Shaping a minibinder against a bacterial helix-turn-helix protein

Our target is a bacterial protein containing an HTH cro/C1-type domain, a fold commonly used to bind DNA. The site combines a helix rich in acidic side chains, a neighbouring hydrophobic patch and a loop near the start of the chain.

The target sequence is: MTTTDKHLPIHPGEILHEDFLDGFGITQNKLAVSIGVPPRRINEIVHGKRGITADTALRLAKYFGTSAQFWLNLQSHYDLDLAEDRVADQIAAITPLKSA

Our starting binder, a helical protein of 93 residues, is: QKKLSPEEISRLKSQLNELEKRAKKSGDSKVFQRRIRYFKIFLGVLENTNPEDAKKFLKKENISERTYRRAVFMLENMTPEEQKQFFKFLIEQ

In silico complex, binder last:
């Protein structure tokens, strides 16, 4: 079994770590140096302790040939997945405008 | 955003086949084998869109559910052009 629960939301740092760094054989330090950020920032993102901001998304997009929007979409989906469990009852209590 | 066409998928399949042949001939670096496996995983996700086909693919290739979820999540957030660029990046040294 992996160290990550298969049903937990996927942090964009997991994508960065598993599918880009490991997939292409690039170390965290190599990435940090290449995009001009402190290695600690990359480490925190990879471990899910830091989100991907617009600044980081732009740097990752340049380095990996993605859009910045790709990285921000991953972050937004993670944030939504996490919030849905926290606020489900509150959202269910909202009456849609058309039905109000 | 539109999906890759059947013709584009077929081209990727041909590329994977060529990569696997190259790996056998030149001997395998660990990095090269890892890139081929990622190529296969991501292409398989694009090919096996219904759940039953996806289950068979995962079992056949010994791919974890977590790896599958990451691949789907990633590809759903890429345009077709970004997907093609990702595959290109995997095959370049």
């Amino acid at each position: 079994m992996t160290t990550t629960d298969k049903h937990l939301p996927i942090h964009p740092g997991e994508i960065l770590h598993e599918d880009f760094l490991d997939g292409f054989g690039i170390t965290q330090n190599k990435l940090a140096v290449s995009i001009g950020v402190p290695p600690r920032r990359i480490n925190e993102i990879v471990h899910g302790k830091r989100g991907i901001t617009a600044d980081t998304a732009l740097r990752l997009a340049k380095y990996f040939g993605t859009s910045a929007q790709f990285w921000l979409n991953l972050q937004s989906h993670y944030d939504l997945d996490l919030a849905e469990d926290r606020v489900a009852d509150q959202i269910a209590a909202i009456t849609p405008l058309k039905s109000a | 955003q539109k999906k890759l066409s059947p013709e584009e998928i077929s081209r990727l399949k041909s590329q994977l086949n060529e990569l696997e042949k190259r790996a056998k001939k030149s001997g395998d670096s660990k990095v090269f084998q890892r890139r081929i496996r990622y190529f296969k995983i991501f292409l398989g996700v694009l090919e096996n869109t219904n759940p039953e086909d996806a289950k068979k693919f995962l079992k056949k290739e010994n791919i974890s559910e977590r790896t599958y979820r990451r691949a789907v999540f990633m590809l759903e957030n890429m345009t077709p052009e970004e997907q093609k660029q990702f595959f290109k990046f995997l095959i370049e040294q």

Every structure and binding effect here is predicted by computer, and none is measured at the bench. We compare each mutant with the parent, meaning the best design so far. Mutations are always in the binder.

We begin with Y38->M, R66->K and L90->V. Y38 hydrogen-bonds to the target's D22 and E18 backbone, R66 pairs with target E14 and grips the loop backbone, and L90 rests on target F24. This mutant's predicted binding underperforms the parent's, so we drop it. M38 and V90 still touch the target, but the hydrogen bonds from position 38 vanish and K66 only grazes target E14. Those lost polar contacts may be the cost, though we cannot blame any one mutation.

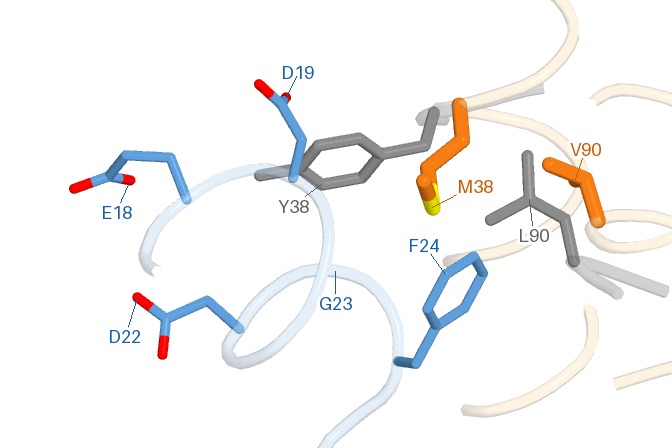
Y38->M and L90->V near target E18, D19, D22, G23 and F24, with old side chains gray, new ones orange and target residues blue. In every panel, a dashed line is a polar contact in that particular model; the text counts only contacts that most of the models share.

Next is R34->Q, replacing an arginine that forms a salt bridge with target D22. Against the parent, it ties on predicted affinity, and we keep the arginine. Q34 barely reaches the target, and binder Y38 loses its hydrogen bond to target D22, so both links appear dispensable here.

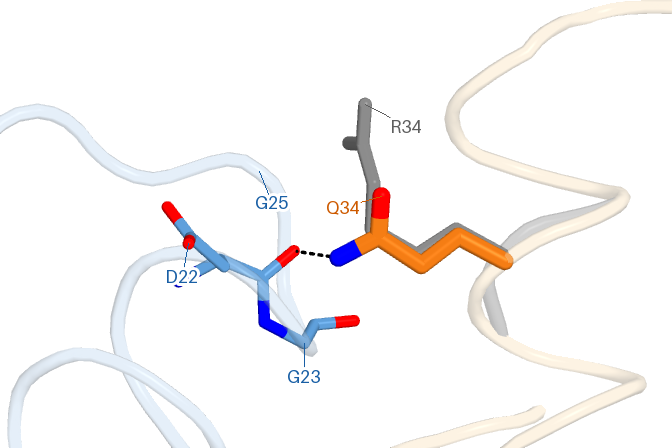
R34->Q beside target D22, G23 and G25.

F89->N changes a ring on helix 5 that lies against target F24 and F64. So, mutant versus parent: the mutant is predicted to bind tighter, and it becomes the new parent. N89 still touches target F24 and adds a hydrogen bond to the F64 backbone. Even beside aromatic rings, a small amide may do more by satisfying an exposed backbone group.

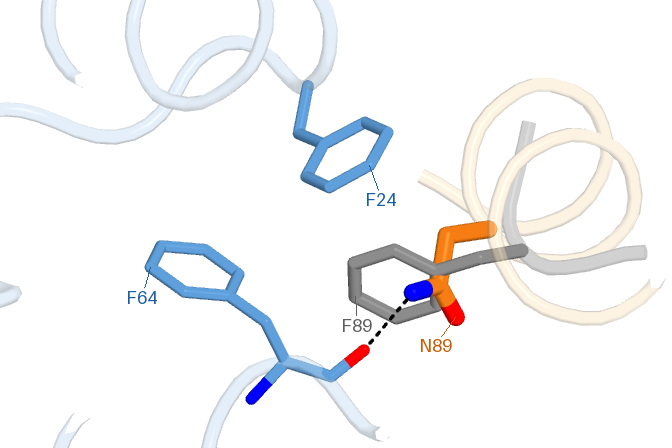
F89->N beside target F24 and F64.

Now take Y38->R, on helix 2, where the tyrosine lies across target E18, D22 and G23. Following this mutation, the target should be bound as well as by the parent, which we retain. R38 keeps the bond to the target's E18 backbone and forms salt bridges with E18, D19 and D22. The cost of pulling water off these charges may cancel the benefit of pairing them.

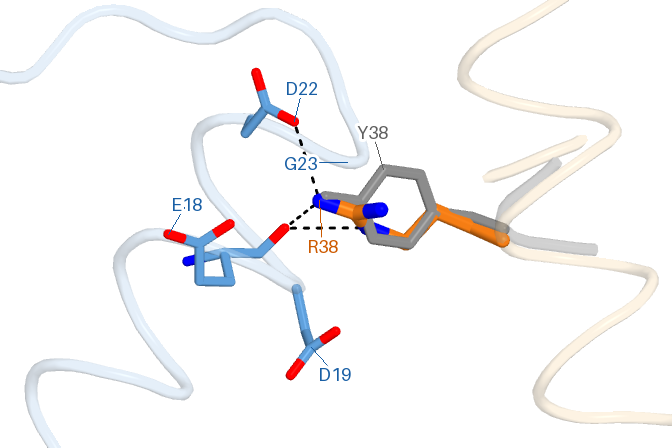
Y38->R among target E18, D19, D22 and G23.

With R34->Y, we revisit the arginine that contacts target D22 and its backbone. The mutant's computed binding falls far below the parent's, and we discard it. Y34 only brushes that aspartate, and binder Y38 again loses its bond to it. Glutamine had much the same contacts without the penalty, so they don't explain this result; perhaps the bulky ring fits poorly.

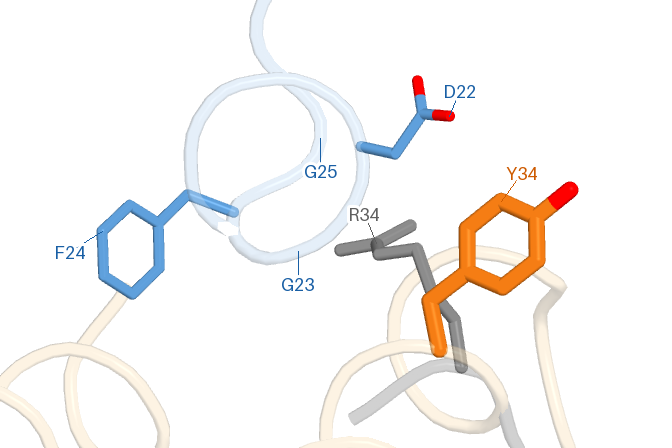
R34->Y near target D22, G23, F24 and G25.

R69->Y alters a helix 4 residue that hydrogen-bonds to the backbone of target K6 and L8. Against the parent, modelled affinity is a tie, so R69 stays. The tyrosine gives up those bonds but still leans on target I10, suggesting that this hold on the loop is optional.

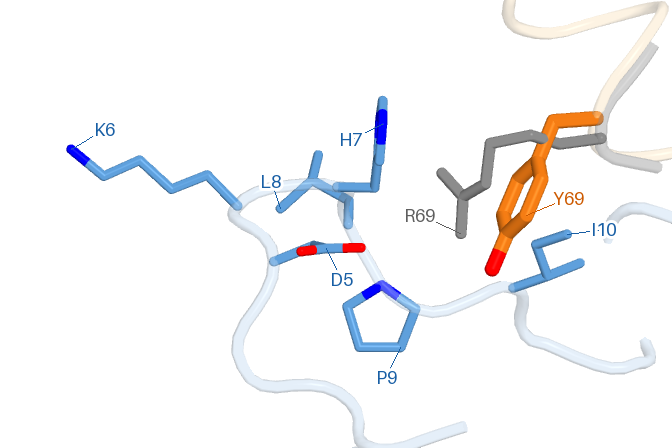
R69->Y along the target loop from D5 to I10.

Then come N17->K, M74->I and Q85->I. N17 has no lasting target contact, M74 sits among target I15, D19, F20 and F70, and Q85 touches target G65. Set beside the parent, this mutant is expected to bind tighter, and we carry all three mutations forward. I74 keeps its neighbours except target F20, I85 grazes target F64 and G65, and K17 stays clear. A stiffer, branched side chain may suit the hydrophobic patch, but the contacts show no obvious gain and no mutation is isolated.

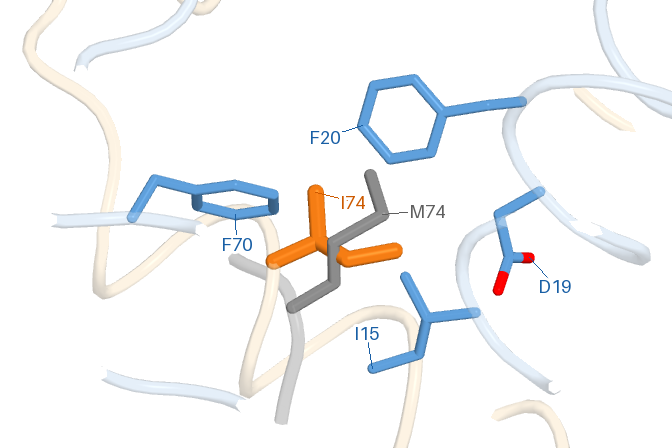
M74->I among target I15, D19, F20 and F70.

Consider K56->R, F73->L and K88->N. Neither lysine engages the target, while F73 lies against target N73, L74 and H77. After these mutations, the target is predicted to be bound as well as before, and the parent stands. L73 trades target N73 for I15, and the other new residues stay out of contact. Leucine seems an adequate substitute for the ring.

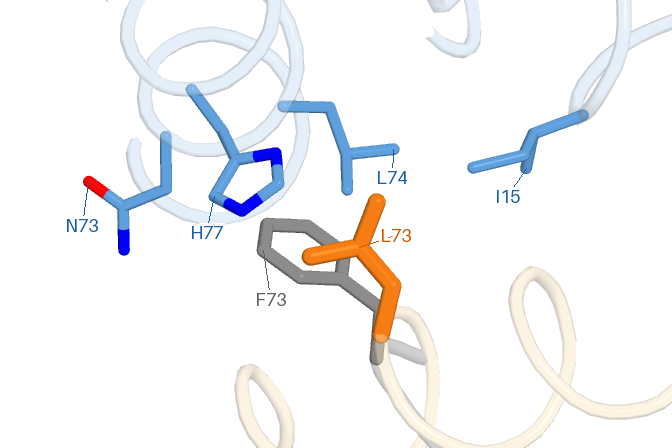
F73->L near target I15, N73, L74 and H77.

V31->K changes a helix 2 residue with no steady hold on the target. Its predicted binding parallels the parent's, so we keep valine. The lysine finds no partner either, which probably leaves its charge with little to contribute.

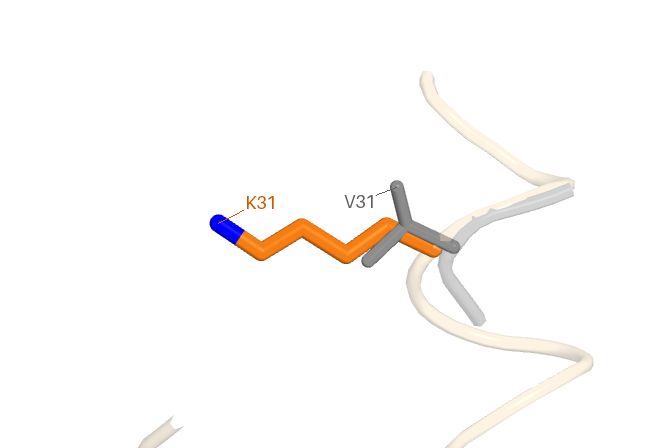
V31->K, with no target residue close enough to draw.

Now we try F73->L alone, replacing the ring beside target N73, L74 and H77. Against the parent, it ties on computed affinity and is not adopted. Leucine again touches target I15, L74 and H77, so hydrophobic contact without an aromatic ring appears sufficient.

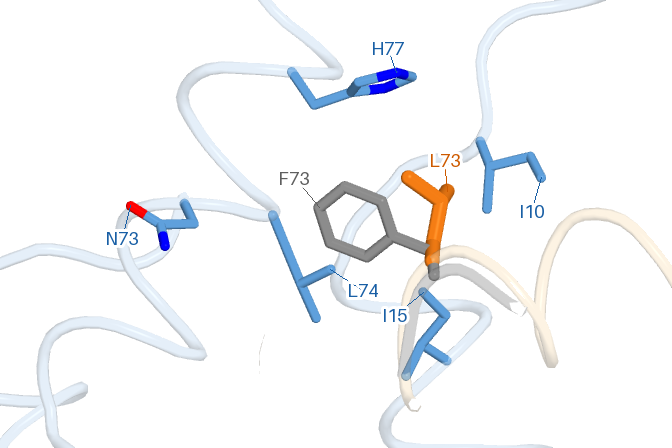
F73->L with target I10, I15, N73, L74 and H77.

A23->Y sits on helix 1, where the alanine makes no regular target contact. So, mutant versus parent: they are predicted to bind about the same, and we keep the parent. The tyrosine also stays off the target, presumably too distant for its bulk to help.

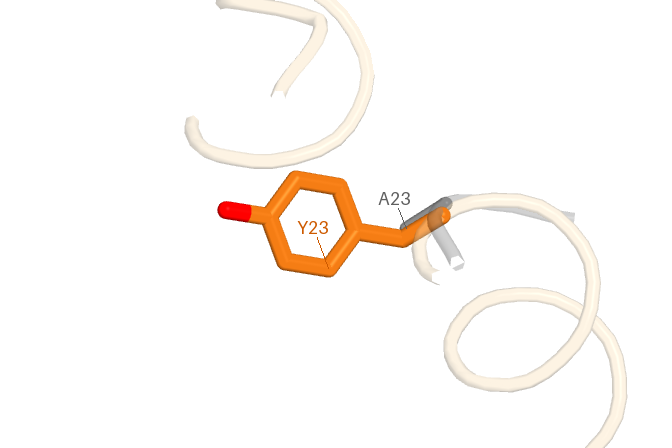
A23->Y, with no target residue near enough to show.

Next we combine Y38->D, E82->D and F86->W. Y38 hydrogen-bonds to target E18 and D22, E82 touches target T66, and F86 covers target F20 and F24. Following these mutations, the target is expected to be bound worse than by the parent, so we leave them behind. W86 keeps both aromatic partners, but the two aspartates scarcely reach the target. D38 also puts negative charge beside an acidic helix, a plausible but unisolated cause.

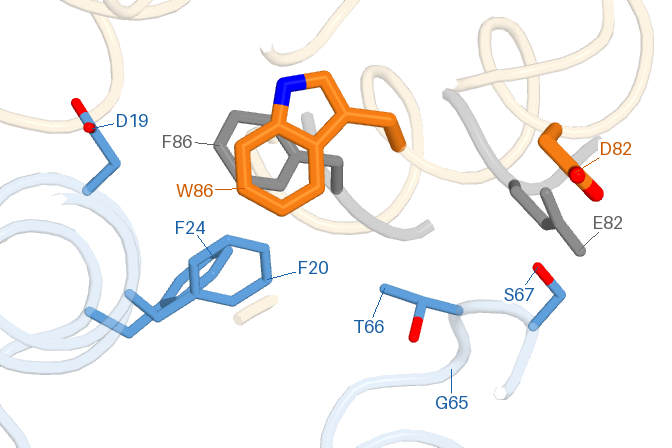
F86->W and E82->D near target D19, F20, F24, G65, T66 and S67.

Another mutant brings R11->Q, R34->S and F73->L. R11 is out of contact, R34 now bonds to the target's G23 backbone, and F73 meets target N73, L74 and H77. Modelled binding parallels the parent's, and nothing is carried forward. Q11 and S34 make no steady contact, while L73 settles as before. Position 34 apparently can do without a bond to the target.

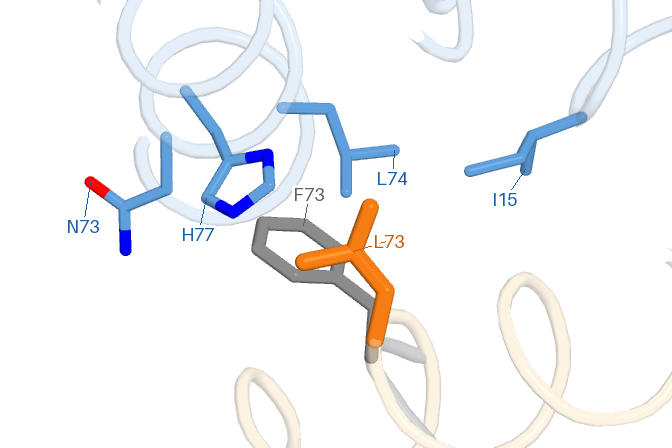
F73->L beside target I15, N73, L74 and H77.

K25->R swaps a helix 1 lysine that has no stable target partner. Against the parent, we get a tie on predicted affinity and keep the lysine. Arginine preserves the charge and likewise stays away, so the interface probably notices little.

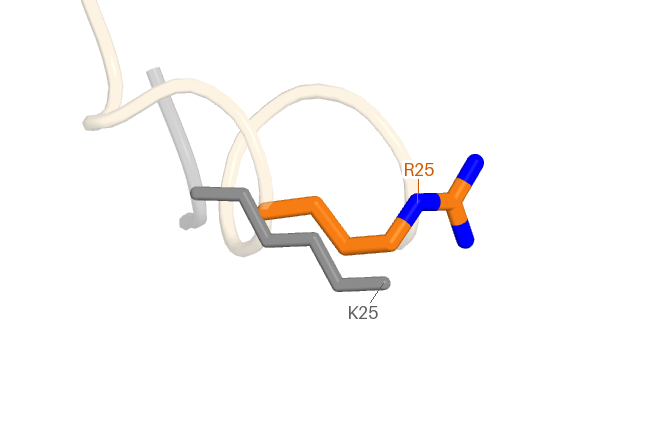
K25->R, with no target residue within drawing range.

Take F42->P, I85->V and L90->R. F42 rests on target D19, I85 grazes target F64 and G65, and L90 lies over target G23 and F24. Mutant versus parent: the mutant is predicted to bind more weakly, so we set it aside. V85 touches target G65 and R90 bonds to the D19 backbone, but P42 loses contact, and binder F86 slips off target F24. Proline may distort helix 2, or arginine may unsettle the hydrophobic patch; we cannot separate them.

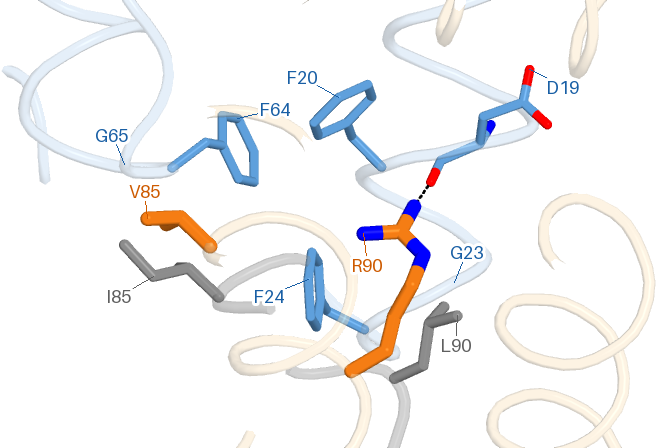
L90->R and I85->V near target D19, F20, G23, F24, F64 and G65.

Now we make Y38->K, F86->R and Q93->R. Y38 spans target E18, D22 and G23, F86 contacts target F20 and F24, and Q93 also touches F24. With these mutations, the target is expected to be bound worse, and the parent remains. K38 forms a salt bridge with target D19, R86 bonds to that residue's backbone, and R93 loses contact. Since position 38 tolerated arginine, a charge against the target's phenylalanines at position 86 is a likelier culprit, though untested alone.

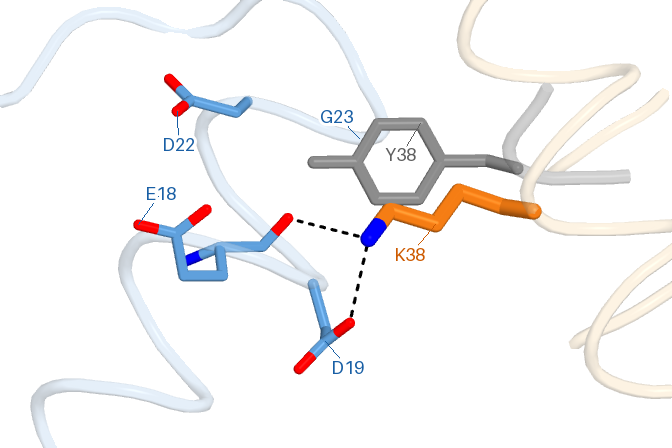
Y38->K beside target E18, D19, D22 and G23.

R70->L changes a helix 4 arginine that bridges target E14 and D19 while lying along I10, I15 and E18. Its predicted binding underperforms the parent's by a wide margin, so R70 stays. Leucine still touches target I10, E14 and E18, but loses both salt bridges and the contact with I15. This spot seems to need arginine's long stem together with its charged tip.

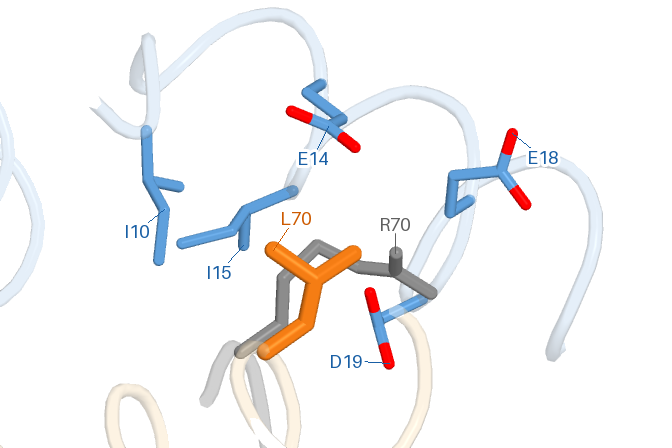
R70->L among target I10, E14, I15, E18 and D19.

We turn to E65->D, N77->D and M78->V. E65 touches target K6, N77 rests on target F70 and hydrogen-bonds to N73, and M78 reaches target F20 and F70. Against the parent, this mutant loses heavily on computed affinity and is dropped. D65 falls out of contact, while D77 and V78 keep only target F70. Shorter side chains, a lost hydrogen bond and a charge beside a ring could each contribute.

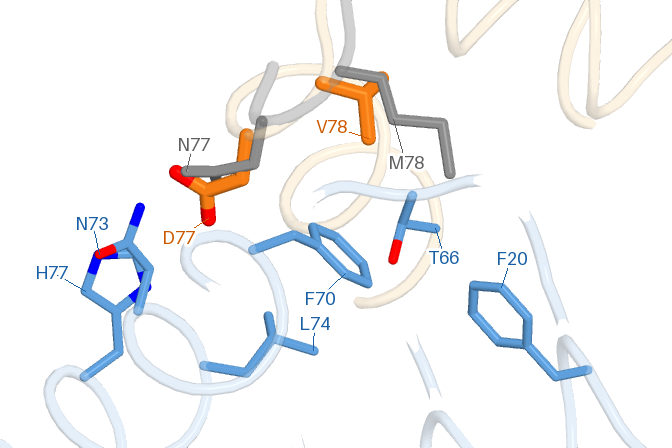
N77->D and M78->V near target F20, T66, F70, N73, L74 and H77.

The best design overall therefore carries N17->K, M74->I, Q85->I and F89->N. It is predicted to bind far better than the starting design, with a confidently modelled interface.

Its sequence is: QKKLSPEEISRLKSQLKELEKRAKKSGDSKVFQRRIRYFKIFLGVLENTNPEDAKKFLKKENISERTYRRAVFILENMTPEEQKIFFKNLIEQ

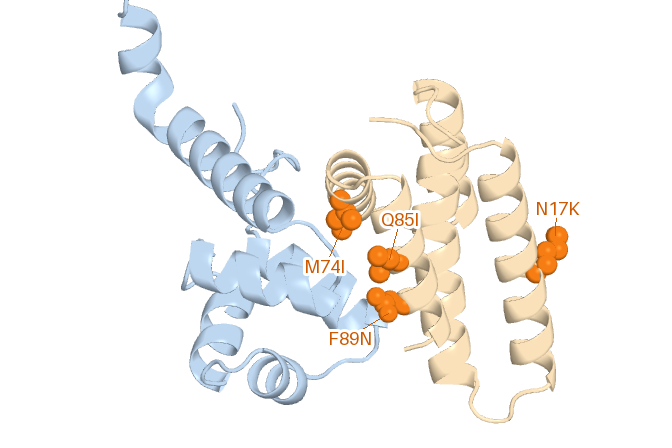
The final complex, with the target pale blue, the binder pale orange and side chains changed from the start as orange spheres.

So what does this target want? Along its acidic helix, the predictions favor arginine at binder position 70, pairing with target E14 and D19. Binder R66 also pairs with target E14, and position 38 accepts tyrosine or arginine, both able to bond to the target's E18 backbone.

Over the target's I15, F20, F24, F70 and L74, the predictions favor a hydrophobic face: binder I74, M78, F86 and L90, with phenylalanine or leucine at 73. At its edges they favor neutral amides, binder N89 and N77. Much of this rests on combined mutations; the support for binder R70 and N89 is the most direct.

The predictions argue against leucine at 70 and tyrosine at 34 and, more tentatively, against acid at 38 or 77, charge on the hydrophobic face, and proline in helix 2. Single substitutions away from the interface make little predicted difference.